The target was a cyanobacterial protein containing an FkbM methyltransferase domain, and the binder was a nanobody. The site combined an exposed strand, whose backbone was available for hydrogen bonding, with neighbouring loops and helices.

The target sequence was: MVFDSTHCKAKTGLIKETPNGTDWYIYKSKADSLQVEVIFDIGANIGQTAIKFAQSFPQAKIFSFEPVTATFKQLKENTKNLSGISCFQIGLGSESGKYDIFLKSNSQCNSFVFDANNCISNASEEVIIKTVAEFCQENNIQKIDILKTDTEGFDLQVIQGAEALLKKNQVLFILSEVGFNPSDALHTNFFKLKSYLDTFNFEFLGFYDFGYSRKGSLKYCNALFHNRCFIQNT

The starting nanobody was: QVQLQESGGGLVQPGGSLRLSCAASGFTISDYYMSWVRQAPGEGREWVSSISPEIGITYYADSVKGRFTIARDNVKNTLYLLMDSLKSDDTAVYYCARSQPLGIVDSWGQGTQVTVSS

All structures and outcomes here came from computation, so they are plausible predictions that no experiment has checked. Numbering runs sequentially along each chain, without an antibody scheme.

At the start, the binder's CDR3 loop lay along that strand, with Gly103 and Val105 making backbone hydrogen bonds to target Phe102 and Asp100, respectively. CDR2 reached target Ser183. Each trial was compared with the best design up to that point, the parent sequence.

The first trial, Pro101Met with Asp106Val, was disfavored by the calculation. In CDR3, the proline had rested against target Gly153 and Phe154, and the aspartate against target Tyr99. The variant had no reliable placement, so the contacts could not explain the loss.

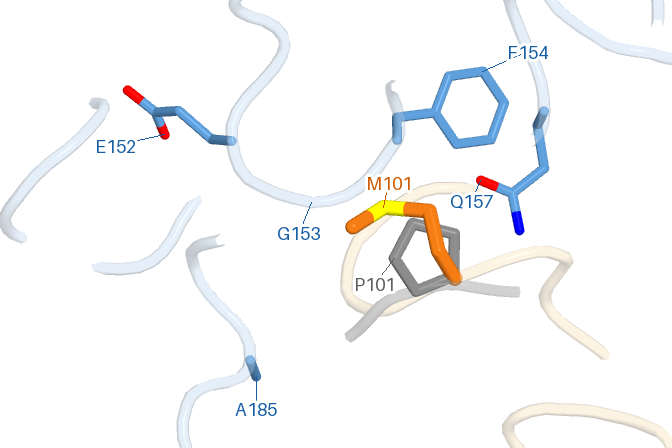
Pro101Met is shown near target Gly153 and Phe154, with the old side chain gray, the new one orange and the target's residues blue. Dashes in these pictures mark polar contacts in a single prediction; a bond that most other predictions lack is treated as absent in the text.

The second trial combined Tyr33Phe in CDR1 with Leu102Phe in CDR3, and underperformed in silico. The tyrosine had only grazed target Ala185, while the leucine had leaned on target Phe112. One replacement removed a hydroxyl and the other added bulk, but where the new rings would sit remained uncertain.

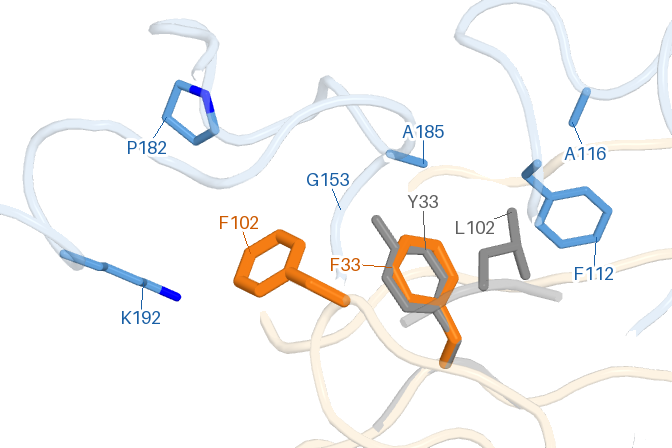
Leu102Phe and Tyr33Phe are overlaid on the parent's pose, near target Phe112 and Ala185.

In the third trial, Pro101Leu, Leu102Ile and Val105Asp gave a predicted loss. Binder Val105 had lain against target Phe102, and a charged aspartate would probably suit that aromatic surface poorly. With three replacements and no dependable pose, however, the cause stayed open.

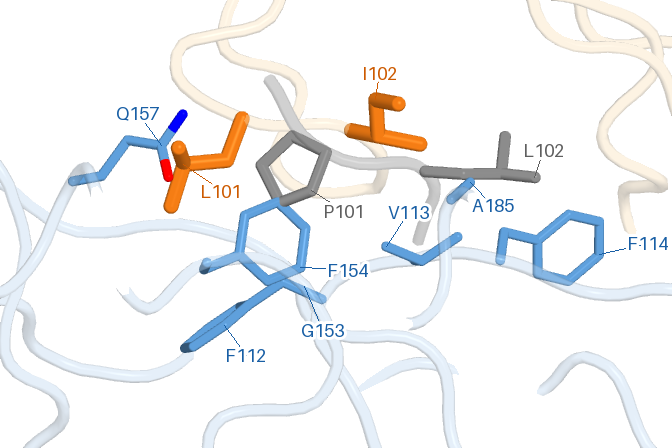
Leu102Ile and Pro101Leu are shown with target Phe112, Gly153 and Phe154.

The fourth trial, Gly103Phe with Ile104Leu, outperformed the parent sequence in silico. The phenylalanine kept the backbone bond to target Phe102 and added packing against that residue and target Ile120 and Leu186. The leucine touched target Tyr99, Ile101 and Phe154, as isoleucine had. Nearby, binder Leu102 gained contact with target Ile120, and binder Val105 with target Asp100. Extra nonpolar contact may have helped, though neither replacement was tested alone. Both were carried forward.

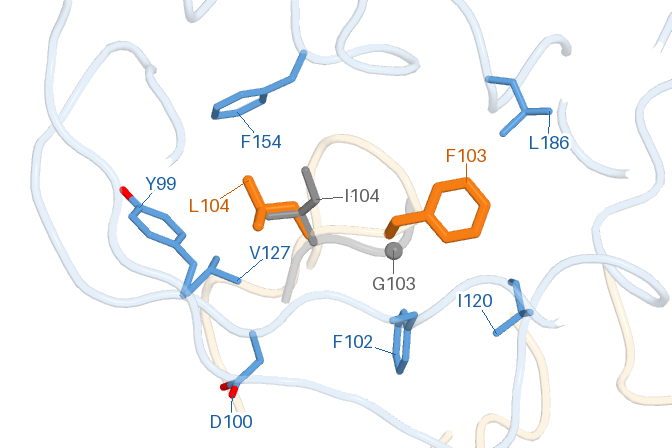
Gly103Phe and Ile104Leu are shown among target Tyr99, Phe102, Ile120, Phe154 and Leu186.

The fifth trial paired Ser35Arg in CDR1 with Tyr59Phe in CDR2, for a large predicted loss. The serine had just brushed target Phe102. The tyrosine had touched target Phe114 and Ala116 and hydrogen-bonded to the backbone of target Ser183. Phenylalanine lacks the hydroxyl for such a bond, and arginine may have been too bulky, but no trustworthy pose emerged to support either idea.

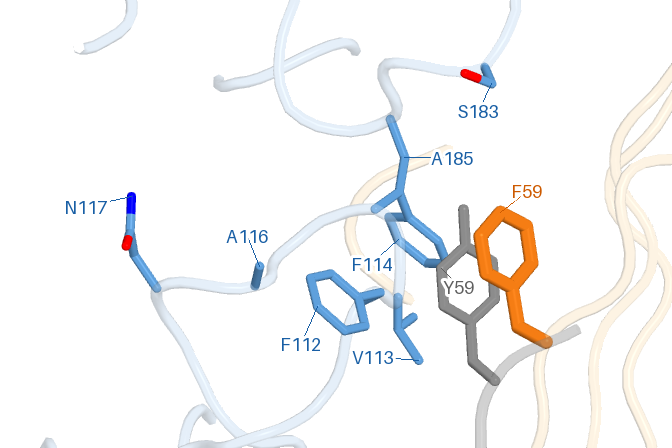
Tyr59Phe is shown beside target Phe114, Ala116 and Ser183.

Ser35Leu and Leu102Tyr, the sixth trial, were together expected to hurt. In the parent sequence, binder Leu102 met target Ile120 and Ala185. Both replacements enlarged a side chain, so crowding was possible, although the variant could not be placed with confidence.

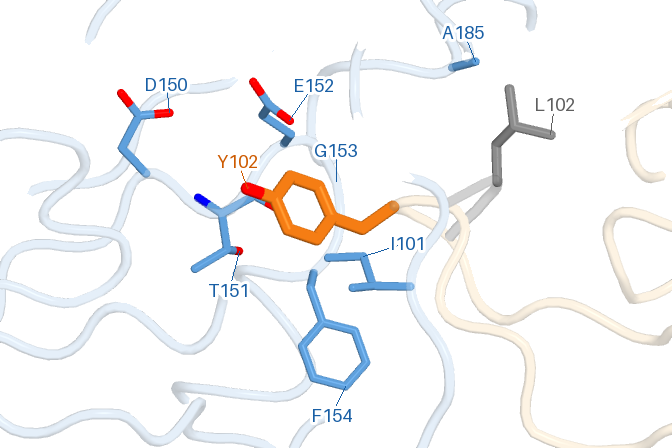
Leu102Tyr is overlaid on the parent's pose, near target Glu152, Phe154 and Ala185.

The seventh trial, Leu104Trp with Asp106Thr, was disfavored by the calculation. The leucine had nestled among target Tyr99, Ile101 and Phe154, with the aspartate also against Tyr99. Tryptophan may have been too large for that hydrophobic patch, but again the new contacts were unresolved.

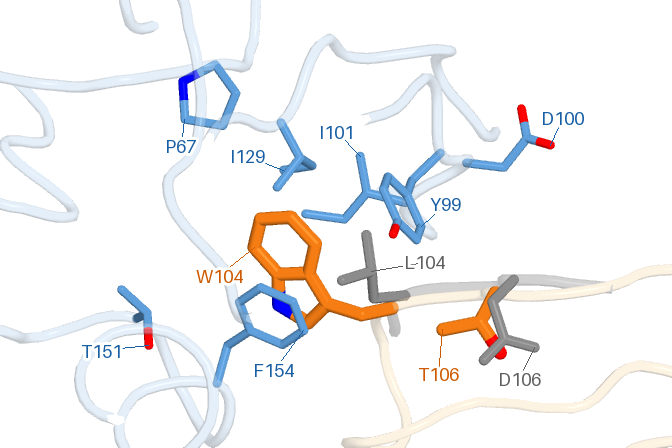
Leu104Trp and Asp106Thr are shown with target Tyr99, Ile101 and Phe154.

The eighth trial made a single replacement, Pro101Ala, and brought a predicted gain. Alanine kept the contact with target Phe154 and gave up target Gly153. Binder Gln100 now reached Phe154 too, and binder Ile57 reached target Pro182, while binder Val105 lost its packing against target Asp100. Removing the rigid proline ring perhaps let the loop settle more comfortably. Ala101 joined the parent sequence.

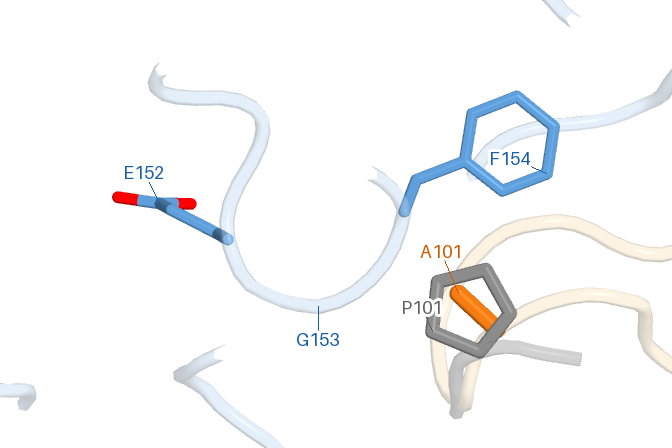
Pro101Ala is shown beside target Glu152, Gly153 and Phe154.

In the ninth trial, Phe103Tyr left the prediction essentially unchanged. The phenylalanine had by then been lying against target Lys104, Phe114, Cys119, Ile120 and Leu186. Tyrosine instead touched target Ile101, Glu152 and Leu186 and hydrogen-bonded to the backbone of target Thr151 and Glu152, while keeping the strand pairing. New polar bonds may have offset lost packing, and the replacement was not kept.

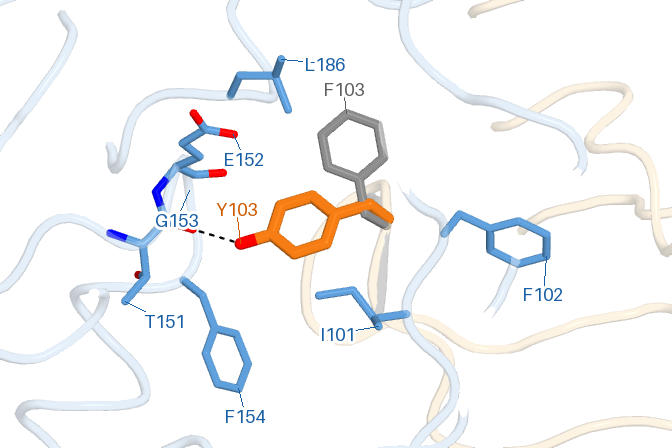
Phe103Tyr is shown with target Phe102, Thr151, Glu152 and Leu186.

The tenth trial, Phe103Glu with Leu104Tyr, underperformed in silico. Glutamate preserved the backbone bond but lost most of the ring's packing and came close to target Glu152, where the like charges probably repelled. Tyrosine gained a bond to the backbone of target Thr151 but left target Tyr99. Elsewhere, binder Gln100 picked up target Ser94 and Gln157, and binder Ile55 lost target Pro182. Either replacement could have been responsible.

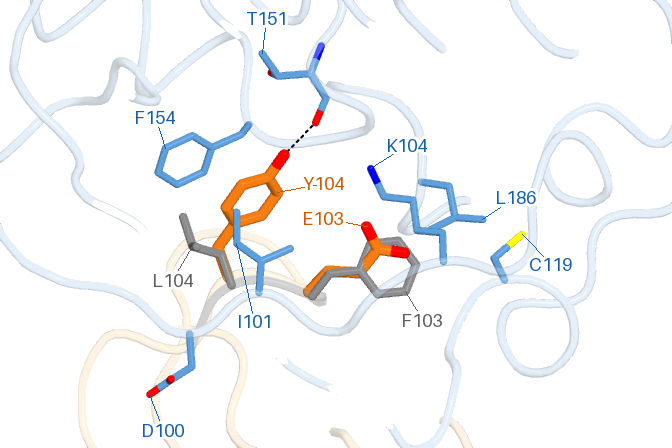
Phe103Glu and Leu104Tyr are shown among target Ile101, Thr151, Phe154 and Leu186.

Tyr59Arg and Leu104Ile, the eleventh trial, produced a predicted loss. Arginine still bonded to the backbone of target Ser183 but lacked tyrosine's contact with target Phe114, and binder Ile57 slipped off target Pro182. Isoleucine kept the same partners as leucine. That pointed toward the missing aromatic ring, without isolating it.

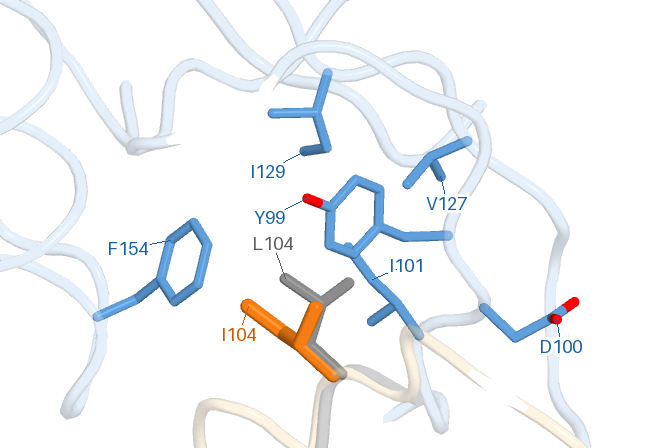
Leu104Ile is shown with target Tyr99, Ile101 and Phe154.

The twelfth trial, Ser99Ala with Phe103Asn, was about neutral in the calculation and was set aside. Binder position 99 had no lasting target contact with either side chain. Asparagine gave up the ring's broad packing, but touched target Phe102 and added a hydrogen bond to its backbone alongside the existing pairing. A large hydrophobic side chain therefore seemed dispensable here.

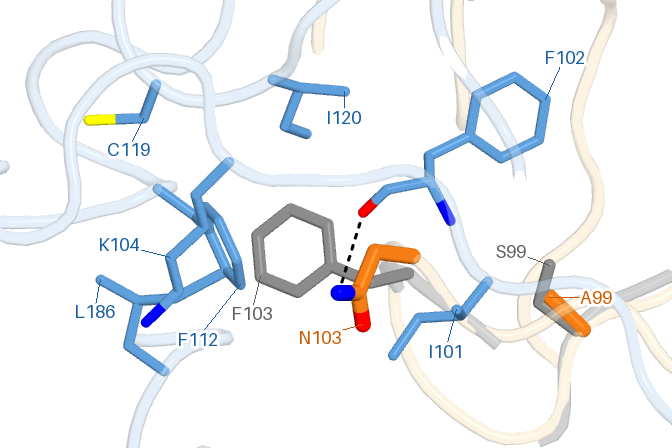
Phe103Asn and Ser99Ala are shown with target Phe102, Lys104, Ile120 and Leu186.

In the thirteenth trial, Tyr59Asp alone was expected to hurt. Aspartate lost both the packing against target Phe114 and the bond to target Ser183, and it put a negative charge near target Asp115. A short acidic side chain seemed to have neither the reach nor the charge for this surface.

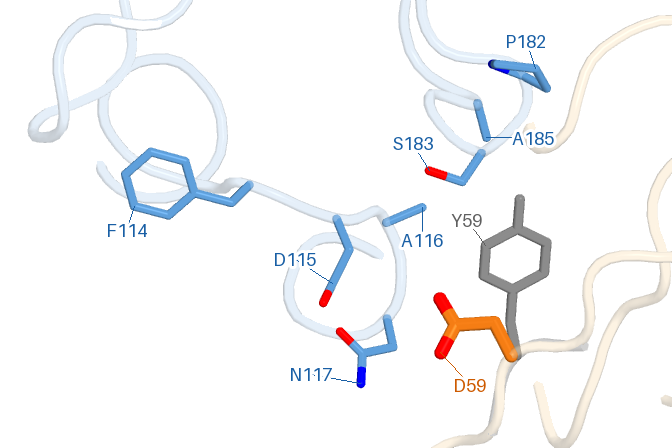
Tyr59Asp is shown near target Phe114, Asp115 and Ser183.

The fourteenth trial combined Gln100Pro, Phe103Gly and Val105Ile, and was favored by the calculation. Proline kept glutamine's contact with target Phe154, and its backbone gained a hydrogen bond to target Gln157. Glycine shed the ring's packing but stayed paired with target Phe102. Isoleucine, like valine, bonded to the backbone of target Asp100 and lay against target Phe102. The loop may have fitted the strand better, though no single replacement could be credited. All three were kept.

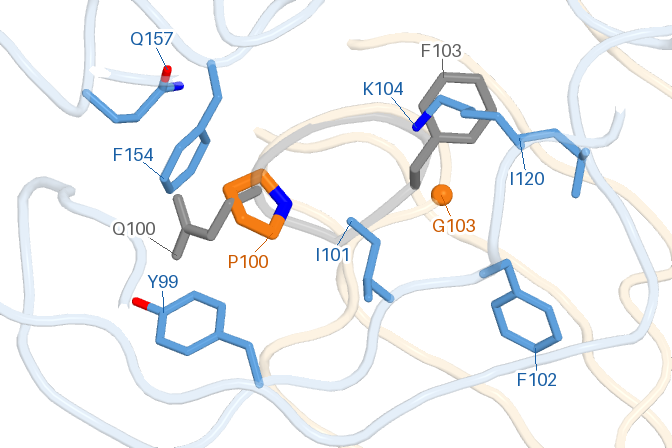
Phe103Gly and Gln100Pro are shown with target Phe102, Phe154 and Gln157.

That trial gave the best design overall: QVQLQESGGGLVQPGGSLRLSCAASGFTISDYYMSWVRQAPGEGREWVSSISPEIGITYYADSVKGRFTIARDNVKNTLYLLMDSLKSDDTAVYYCARSPALGLIDSWGQGTQVTVSS

It differed from the start by Gln100Pro, Pro101Ala, Ile104Leu and Val105Ile, with position 103 back at glycine. The predicted gain over the start was large, and confidence in the modelled interface was moderate.

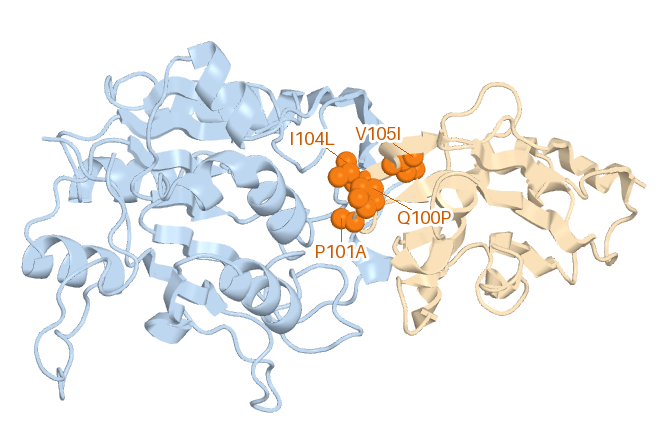
The final complex is shown with the target pale blue, the binder pale orange and the side chains of Gln100Pro, Pro101Ala, Ile104Leu and Val105Ile as orange spheres.

What, then, did this target want? The predictions favored a CDR3 whose backbone at positions 103 and 105 paired with target Phe102 and Asp100. Binder position 103 accepted glycine, asparagine or an aromatic ring in different contexts. The favored designs had branched aliphatic side chains at binder positions 102, 104 and 105, with Leu104 among target Tyr99, Ile101 and Phe154. Compact residues at binder positions 100 and 101 met target Phe154, and Ala101 was the only gain shown in isolation.

Outside CDR3, the predictions favored keeping binder Tyr59, which offered both a ring for packing and a hydrogen bond to target Ser183. Framework Val37, Arg45, Trp47 and Trp108 surrounded target Phe102, and binder Glu54 formed a salt bridge with target Lys192, though none of these was varied. The calculation disfavored acidic side chains near target Asp115 and, less certainly, Glu152. It also disfavored variants with larger residues at binder position 35, aromatic rings at 102 or 104, or aspartate at 105, although each of those came with other replacements.